Single substitutions in a minibinder against a Rotaria retinoblastoma-associated protein domain

Target sequence: MSNNNDENESIEMLYSKLCLDLNMDVETKLDAWRSYEHIRKHYVLEGDQLHWLAVSLYISCRKCLYITTTTTTNDNNPISISRLLKSSNNLELIVFFDKLHKWEDMANLPDSIRSKIDQVEHAFNISSIIFEKYTKNIY

Starting binder sequence: SRQEVEEEMFGFDAAIDILEAVSEVIKERVEDGEIREIFQEVLERLKGIRKLLYKAIRRYRRLRGRVDPEILRLLEEVKREKEELKREMIEKLG

Computed backbone of the complex, before any changes:
Amino acid sequence: MSNNNDENESIEMLYSKLCLDLNMDVETKLDAWRSYEHIRKHYVLEGDQLHWLAVSLYISCRKCLYITTTTTTNDNNPISISRLLKSSNNLELIVFFDKLHKWEDMANLPDSIRSKIDQVEHAFNISSIIFEKYTKNIY
Amino acid sequence: SRQEVEEEMFGFDAAIDILEAVSEVIKERVEDGEIREIFQEVLERLKGIRKLLYKAIRRYRRLRGRVDPEILRLLEEVKREKEELKREMIEKLG
């Protein structure tokens, strides 16, 4: 028995729990797992694997919205980032966004998509400064 | 093109979703009433923008991937509303 088999089983358990907590449809669950495995074969995915799995799920959930969808489920309620973050205490917005940004490069997302996500990066940096400034008293 | 429209819808969807998540975290954690009200208004505006975007997405799906003038009009309105919201946020927060 290799360490790769044990690690892969542990990651699969994390993924199964995430999908169960989000009530994910089977098609999205399978597509996101395949995407994750594909990326992991070509890149070293550093850090917490739960966030990488969440990014893959997010992308897969939205990938099918824009294609002709007569064969997909009738569910028009794709998971939001807010719903993802609420599904697990171990998911954090800043970490999720960092992994999403890196996923753009690794998955070779089109420039038109990247530019809109990158525009939010600037807004996020402004929001982080504001967040730190106005929430110091809470912490 | 069809691919360009799909990419544009995906990009707007992701951008709106990220802004919504950030705004909710800020609103929940900020004690300043004025700042909290600003982000509550941002969240309401994002709901409206998302409604416009999903109207375009649903029409695109109904037309089985055909891009018609109404889809393009809705996406231009989404773009305009998003830029207006950005400008208002900078003015109120900056």

The target was a retinoblastoma-associated protein N-terminal domain-containing protein from an unclassified Rotaria, possibly just one domain of it. The site was mostly helical, with a partly polar patch around target Y58, R62 and Y66 and a largely hydrophobic stretch including target I81, F97, V120, F124 and F131. The 94-residue binder laid its first helix across both, with further contacts from its second and third helices.

Nothing here was measured in a lab: all structures and binding effects were computed. Each mutant carried one binder substitution and was compared with the parent sequence, meaning the best design up to that point.

1. The first substitution was Y to M at position 60, in helix 2, where the tyrosine only grazed target Y66. The predicted interaction with the target suffered badly. The mutant could not be placed reliably, and so faint a contact hardly explained the result. The ring may have supported the binder's own fold.

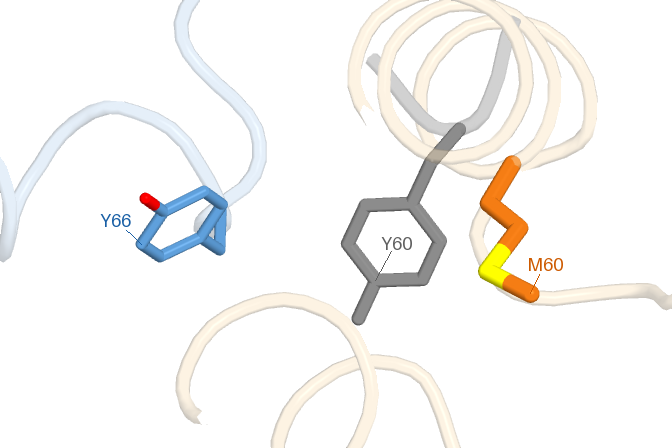
Y to M at position 60 near target Y66, overlaid on the parent's pose, with the old side chain gray, the new one orange and target residues blue. The close-ups each come from a single predicted structure, whose polar contacts are dashed; the text goes by what most predictions agree on, which may be fewer bonds.

2. Next came Y to F at position 54, whose ring in helix 2 rested against target L65 and P78. Computed binding was essentially unaltered. The phenylalanine only brushed L65, and binder D17 lost its salt bridge with target R62. The hydroxyl seemed dispensable despite these changes, but the starting design remained the parent.

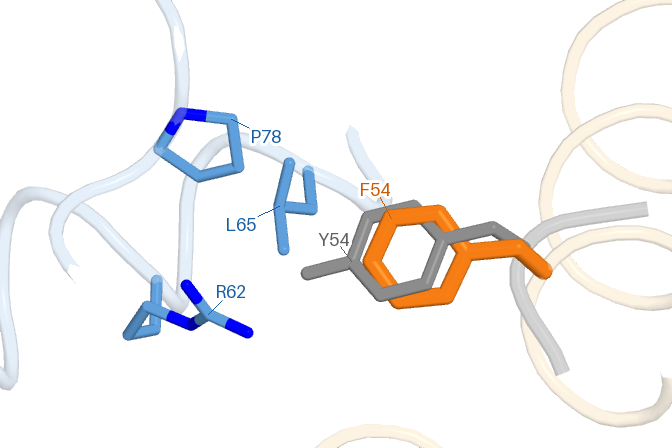
Y to F at position 54, with target R62, L65 and P78.

3. E to M at position 6 replaced a helix 1 glutamate lying against target Y66. The predicted outcome was a wash, and the substitution was not kept. Methionine leaned on the same ring, while binder F12 and A14 lost contacts. Either long side chain could apparently cover Y66, charged or not.

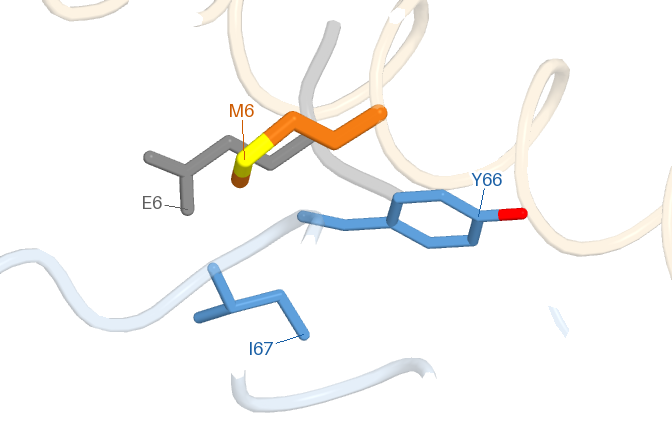
E to M at position 6, with target Y66 and I67.

4. F to Y at position 39 altered a helix 2 residue that had no consistent contact with the target. With this substitution, modelled binding was enhanced, and the mutant became the parent sequence. The tyrosine formed a hydrogen bond to target S127. Its hydroxyl probably supplied the reach and polarity to engage a serine set among hydrophobic residues.

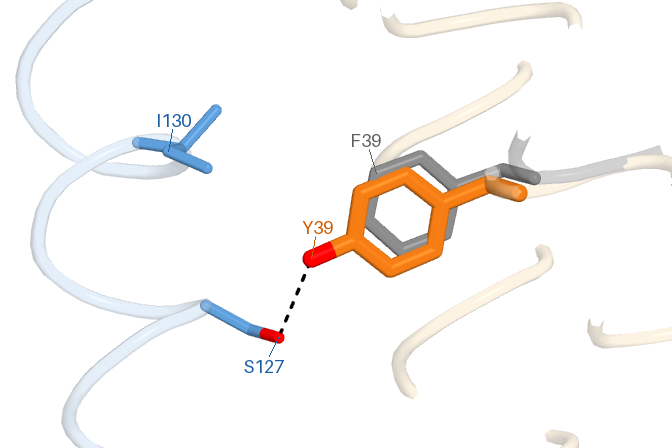
F to Y at position 39, with target S127 and I130.

5. I to L at position 35 reshaped a helix 2 side chain that sat against target Y134. The predicted interaction was largely unaffected, so the parent stood. Leucine met target I130 instead, which suggested that one hydrophobic contact had been traded for another of similar worth.

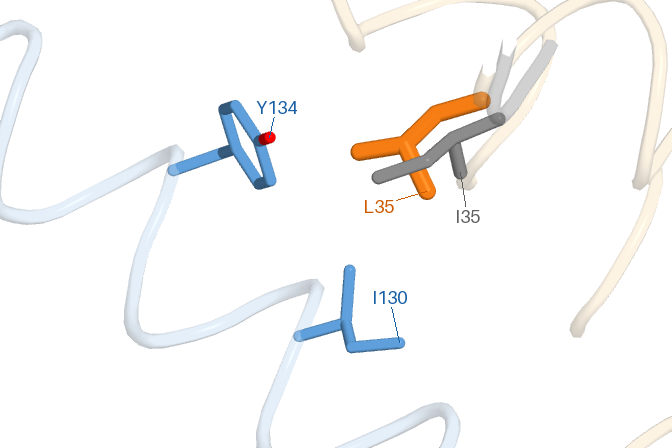
I to L at position 35, with target I130 and Y134.

6. E to Q at position 8 removed a helix 1 charge that was just within reach of target K116. The computation gave weaker binding, and the mutant was dropped. Glutamine found no lasting partner, and binder E7 slipped off target P110 and I113. Since the two side chains were similar in size, attraction to the lysine may have mattered even without close contact.

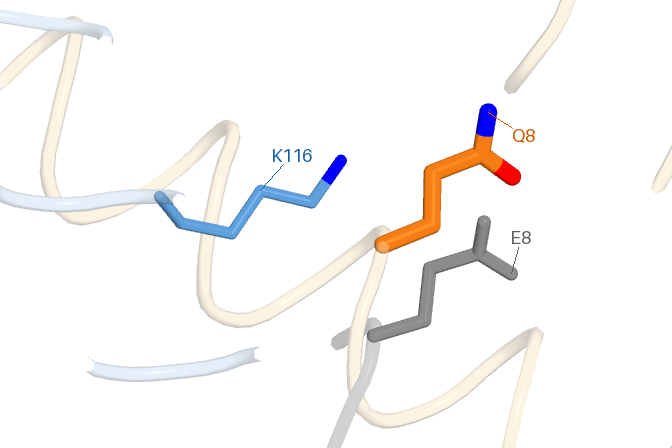
E to Q at position 8, with target K116.

7. G to M at position 11 added a side chain where helix 1 passed lightly over target I113 and K116. Relative to the parent, the predicted result was a heavy loss. No trustworthy binding mode emerged. Glycine likely let the helix approach closely, leaving no room for methionine.

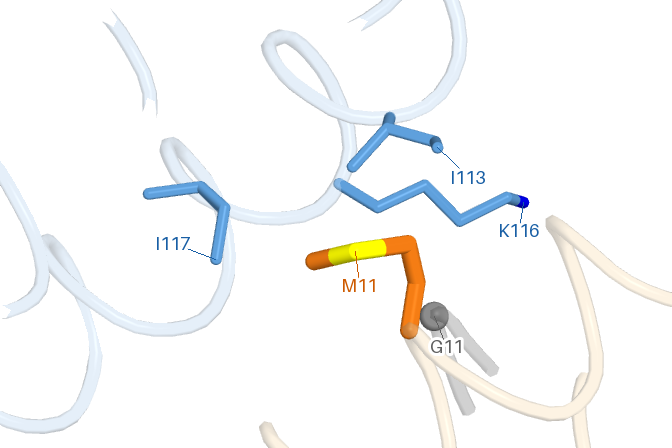
G to M at position 11, with target I113, K116 and I117.

8. I to V at position 26 shortened a helix 1 residue that contacted target S127 and F131. Binding was predicted to be enhanced, and this became the parent sequence, now carrying Y39 and V26. Valine kept S127 but gave up F131. Binder V22 and Y39 settled against S127 and binder I18 reached target F124, so the smaller side chain may have let its neighbours seat better.

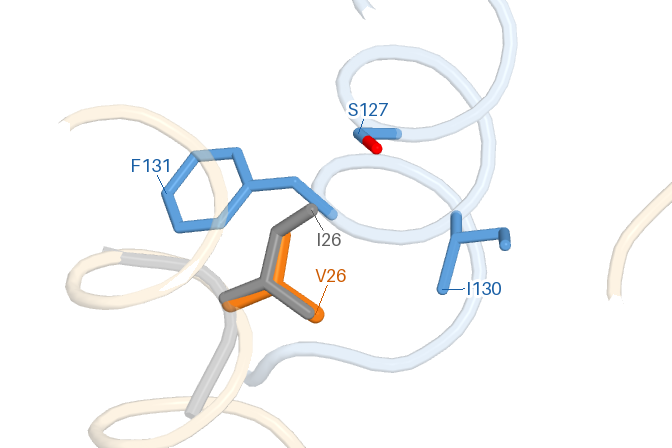
I to V at position 26, with target S127, I130 and F131.

9. E to P at position 8 again replaced the glutamate that skirted target K116. The modelled interaction suffered severely, and E8 stayed. Proline made no stable contact, and binder F12, A14 and A15 lost theirs with target K116, I117 and V120. It removed the charge, as glutamine had, and probably also distorted the helix, which would fit the larger penalty.

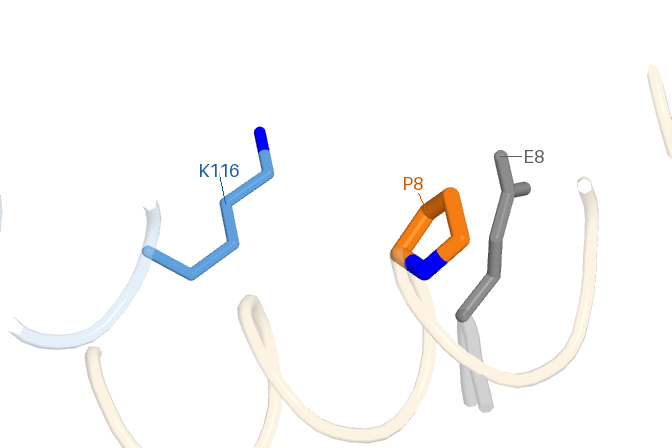
E to P at position 8, with target K116.

10. D to R at position 13 changed a helix 1 aspartate that formed a salt bridge with target R62. Computed binding was far weaker, with no dependable arrangement of the complex. The likely cause was that an attractive pair had given way to bulky, positively charged side chains facing each other.

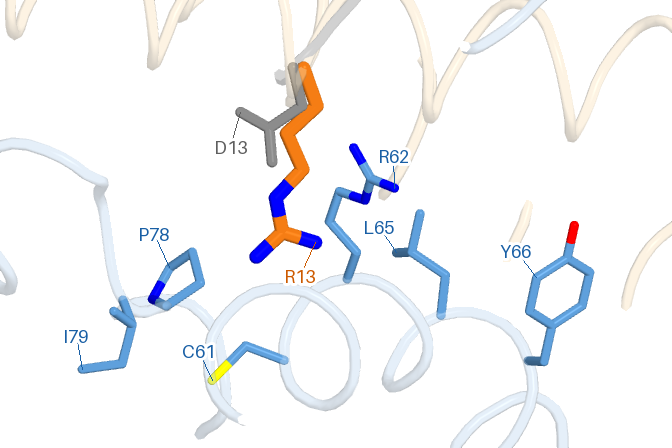
D to R at position 13, with target R62 and surrounding residues including L65, Y66 and P78.

11. R to F at position 61 replaced a helix 2 arginine in glancing contact with target L65, T69 and D75. Against the parent, this was a large predicted loss. The ring did lie against target L65 and Y66, but binder M9 lost Y66 and binder V26 lost target S127. A rigid ring may have displaced the binder where a flexible, charged chain could adapt.

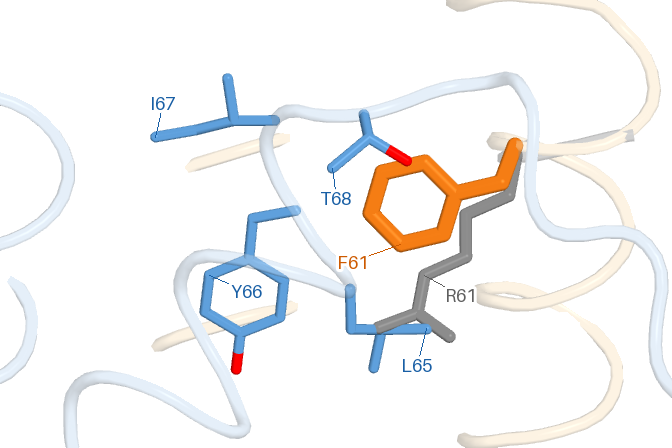
R to F at position 61, with target L65, Y66, I67 and T68 and the earlier binder overlaid on the new pose.

12. Y to F at position 39 restored the original residue in place of a tyrosine that both touched and hydrogen-bonded to target S127. With it applied, predicted binding was sharply reduced, so Y39 was retained. Phenylalanine scarcely reached the serine, and helix 1 lost contacts with target I117 and V120. Together with mutant 4, this pointed to the hydroxyl as the useful feature.

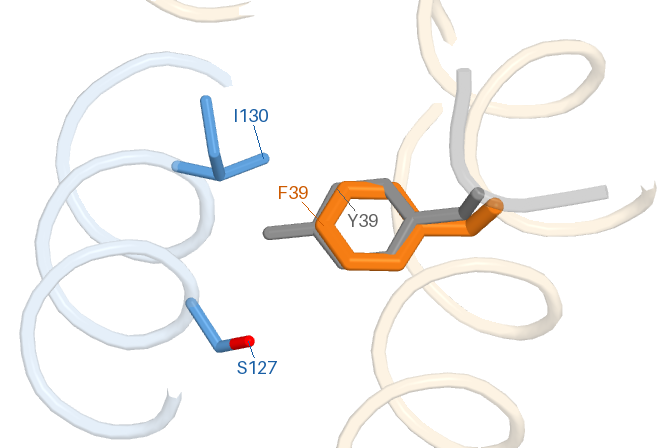
Y to F at position 39, with target S127 and I130.

13. D to F at position 17 replaced a well-connected helix 1 residue. The aspartate nestled against target Y58, S80 and I81, hydrogen-bonded to Y58 and the I81 backbone, and formed a salt bridge with target R62. The computed interaction suffered greatly, and no convincing complex was found. Phenylalanine could make none of those polar bonds and was probably too large for the space.

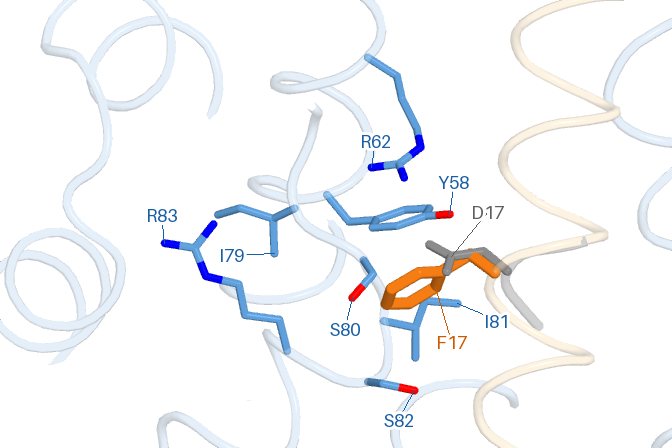
D to F at position 17, overlaid on the parent's pose, with target Y58, R62 and I79 through R83.

14. F to L at position 12 exchanged a helix 1 ring that lay along target K116. The prediction was for much weaker binding. Leucine still met K116, but binder E7 lost target S112 and I113, and binder A14 lost target I117. The broad aromatic face may have steadied this end of the helix, though the contacts did not fully account for the drop.

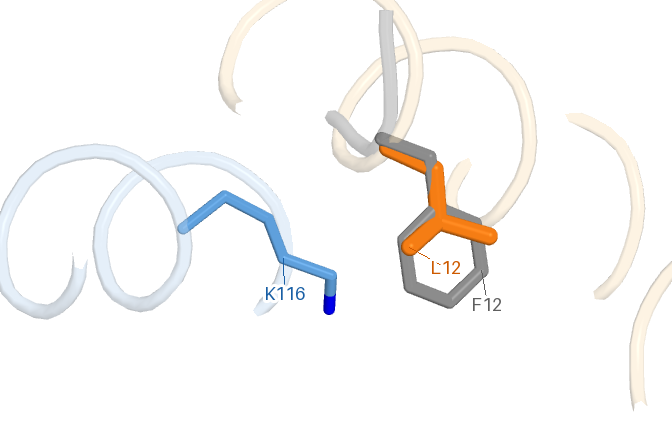
F to L at position 12, with target K116.

15. E to R at position 7 reversed the charge of a helix 1 residue that touched target P110 and I113 and hydrogen-bonded to target S112. The modelled outcome was a major loss. Arginine rested against P110 and S112 without the hydrogen bond, and binder A14, A15 and I18 lost contacts with target I117 or V120. Repulsion from nearby target K116 may have contributed.

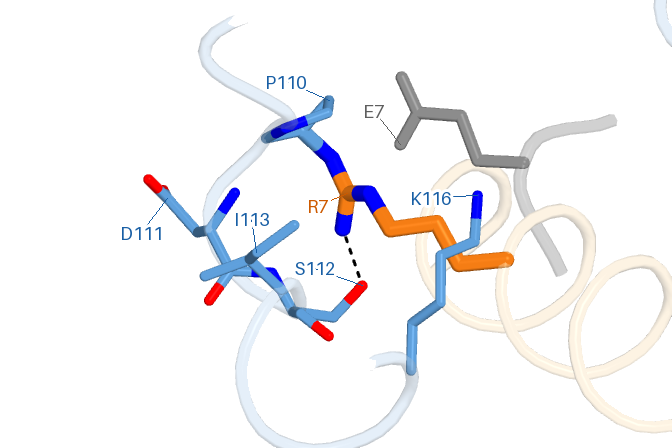
E to R at position 7, with target P110, D111, S112, I113 and K116.

16. E to P at position 20 changed a residue midway along helix 1 that made only slight contact with target S82. With proline there, expected binding was drastically reduced, and the mutant had no credible docked position. Proline cannot donate a backbone hydrogen bond, so damage to the main binding helix was a likelier cause than the missing contact.

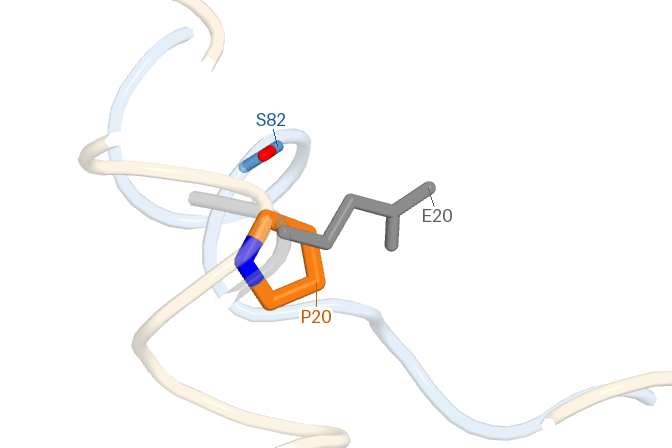
E to P at position 20 near target S82, overlaid on the parent's pose.

17. E to A at position 24 trimmed a helix 1 glutamate that hydrogen-bonded to target S82. The predicted interaction was about the same, and the parent kept E24. Alanine had no regular contact with the target. The bond was perhaps worth little because water could replace it, or alanine's preference for helices offset its loss.

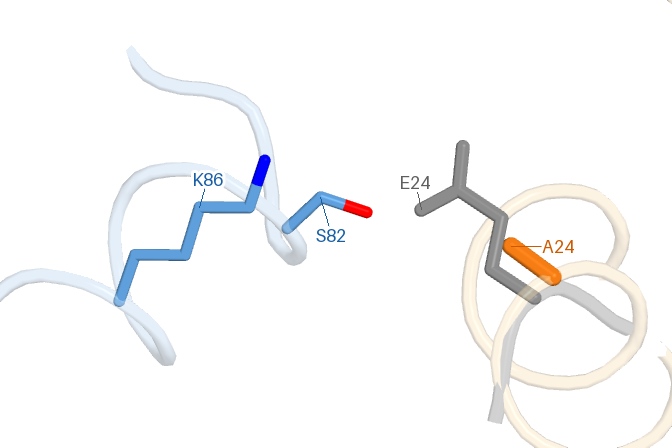
E to A at position 24, with target S82 and K86.

18. I to V at position 18 shortened a helix 1 residue surrounded by target I81, F97, L100, I117, V120 and F124. Computed binding was tighter, and the mutant became the parent sequence. The binder shifted, leaving valine against target F97, V120, A123 and F124. Binder E7 exchanged its hydrogen bond to target S112 for a backbone-mediated one with target Q119. Binder F10 gained target K116 and binder A14 gained Q119, while binder E6 left target Y66. The smaller residue probably allowed the whole helix a better fit.

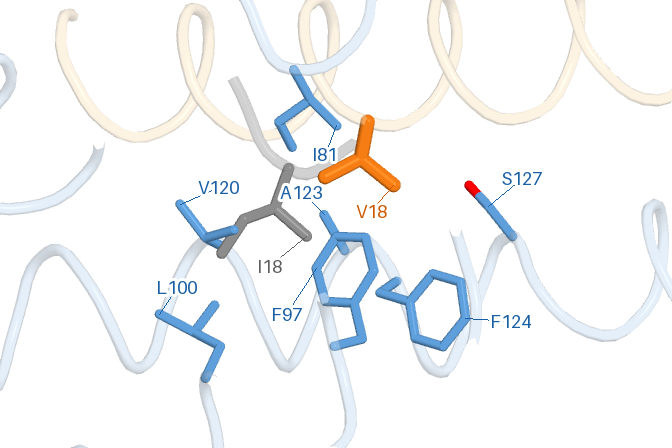
I to V at position 18, with target I81, F97, L100, V120, A123, F124 and S127.

19. K to E at position 86 reversed a helix 3 charge that had no persistent target contact. Compared with the parent, the predicted result was a steep loss, so the lysine stayed. Glutamate touched target I126, binder E7 returned to target S112 and I113, and the Q119 contacts vanished. The shift seen in mutant 18 seemed partly undone, although the contacts did not show why.

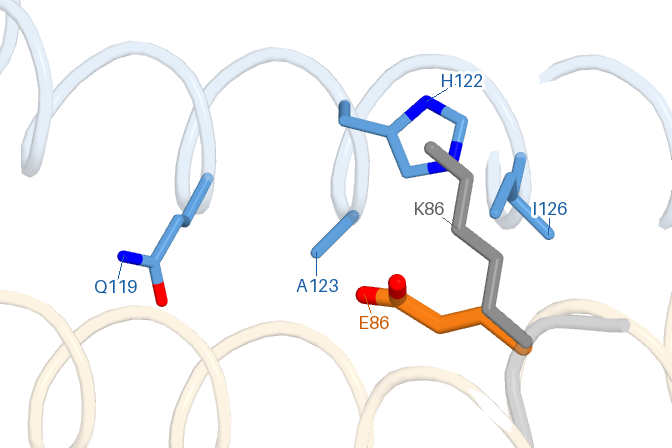
K to E at position 86, with target Q119, H122, A123 and I126 and the earlier binder overlaid on the new pose.

The best design overall was mutant 18, which combined F to Y at position 39, I to V at position 26 and I to V at position 18. Its interface was modelled with confidence, and it was predicted to bind far better than the starting design.

Final binder sequence: SRQEVEEEMFGFDAAIDVLEAVSEVVKERVEDGEIREIYQEVLERLKGIRKLLYKAIRRYRRLRGRVDPEILRLLEEVKREKEELKREMIEKLG

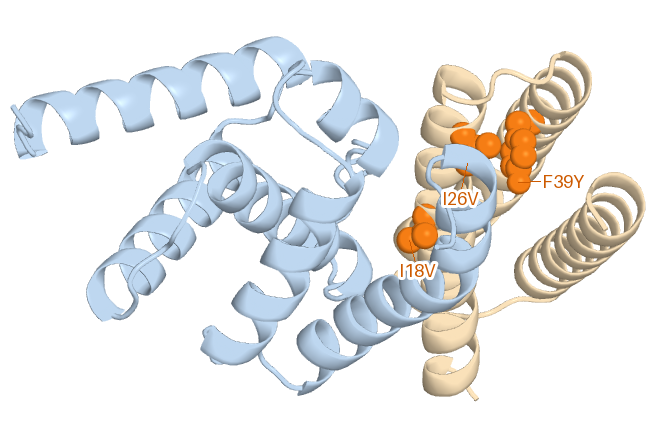
The whole final complex, with the target pale blue, the binder pale orange and the side chains that differ from the start as orange spheres.

Taken together, the predictions favored an unbroken first helix with a polar anchor and compact hydrophobic residues. The anchor was binder D13 and D17, both paired with target R62, with D17 also bonding to target Y58 and the I81 backbone. Valine was preferred to isoleucine at binder position 18, facing target F97, V120 and F124, and at position 26, which ended up against target F131, Y134 and T135. Binder position 39 favored tyrosine over phenylalanine, although in the final pose it lay against target I130 and Y134 and its hydrogen bond to S127 was no longer seen.

Before the pose shifted, the models also favored glutamate at binder positions 7 and 8, glycine at 11 and phenylalanine at 12, all near target K116. Binder positions 6, 24, 35 and 54 each tolerated the one alternative tried. The predictions argued against proline in helix 1, bulk at binder positions 11 and 17, and charge reversal at 7, 13 or 86. They also favored keeping binder Y60 and R61, since a faint contact with this target did not mean a residue was free to change.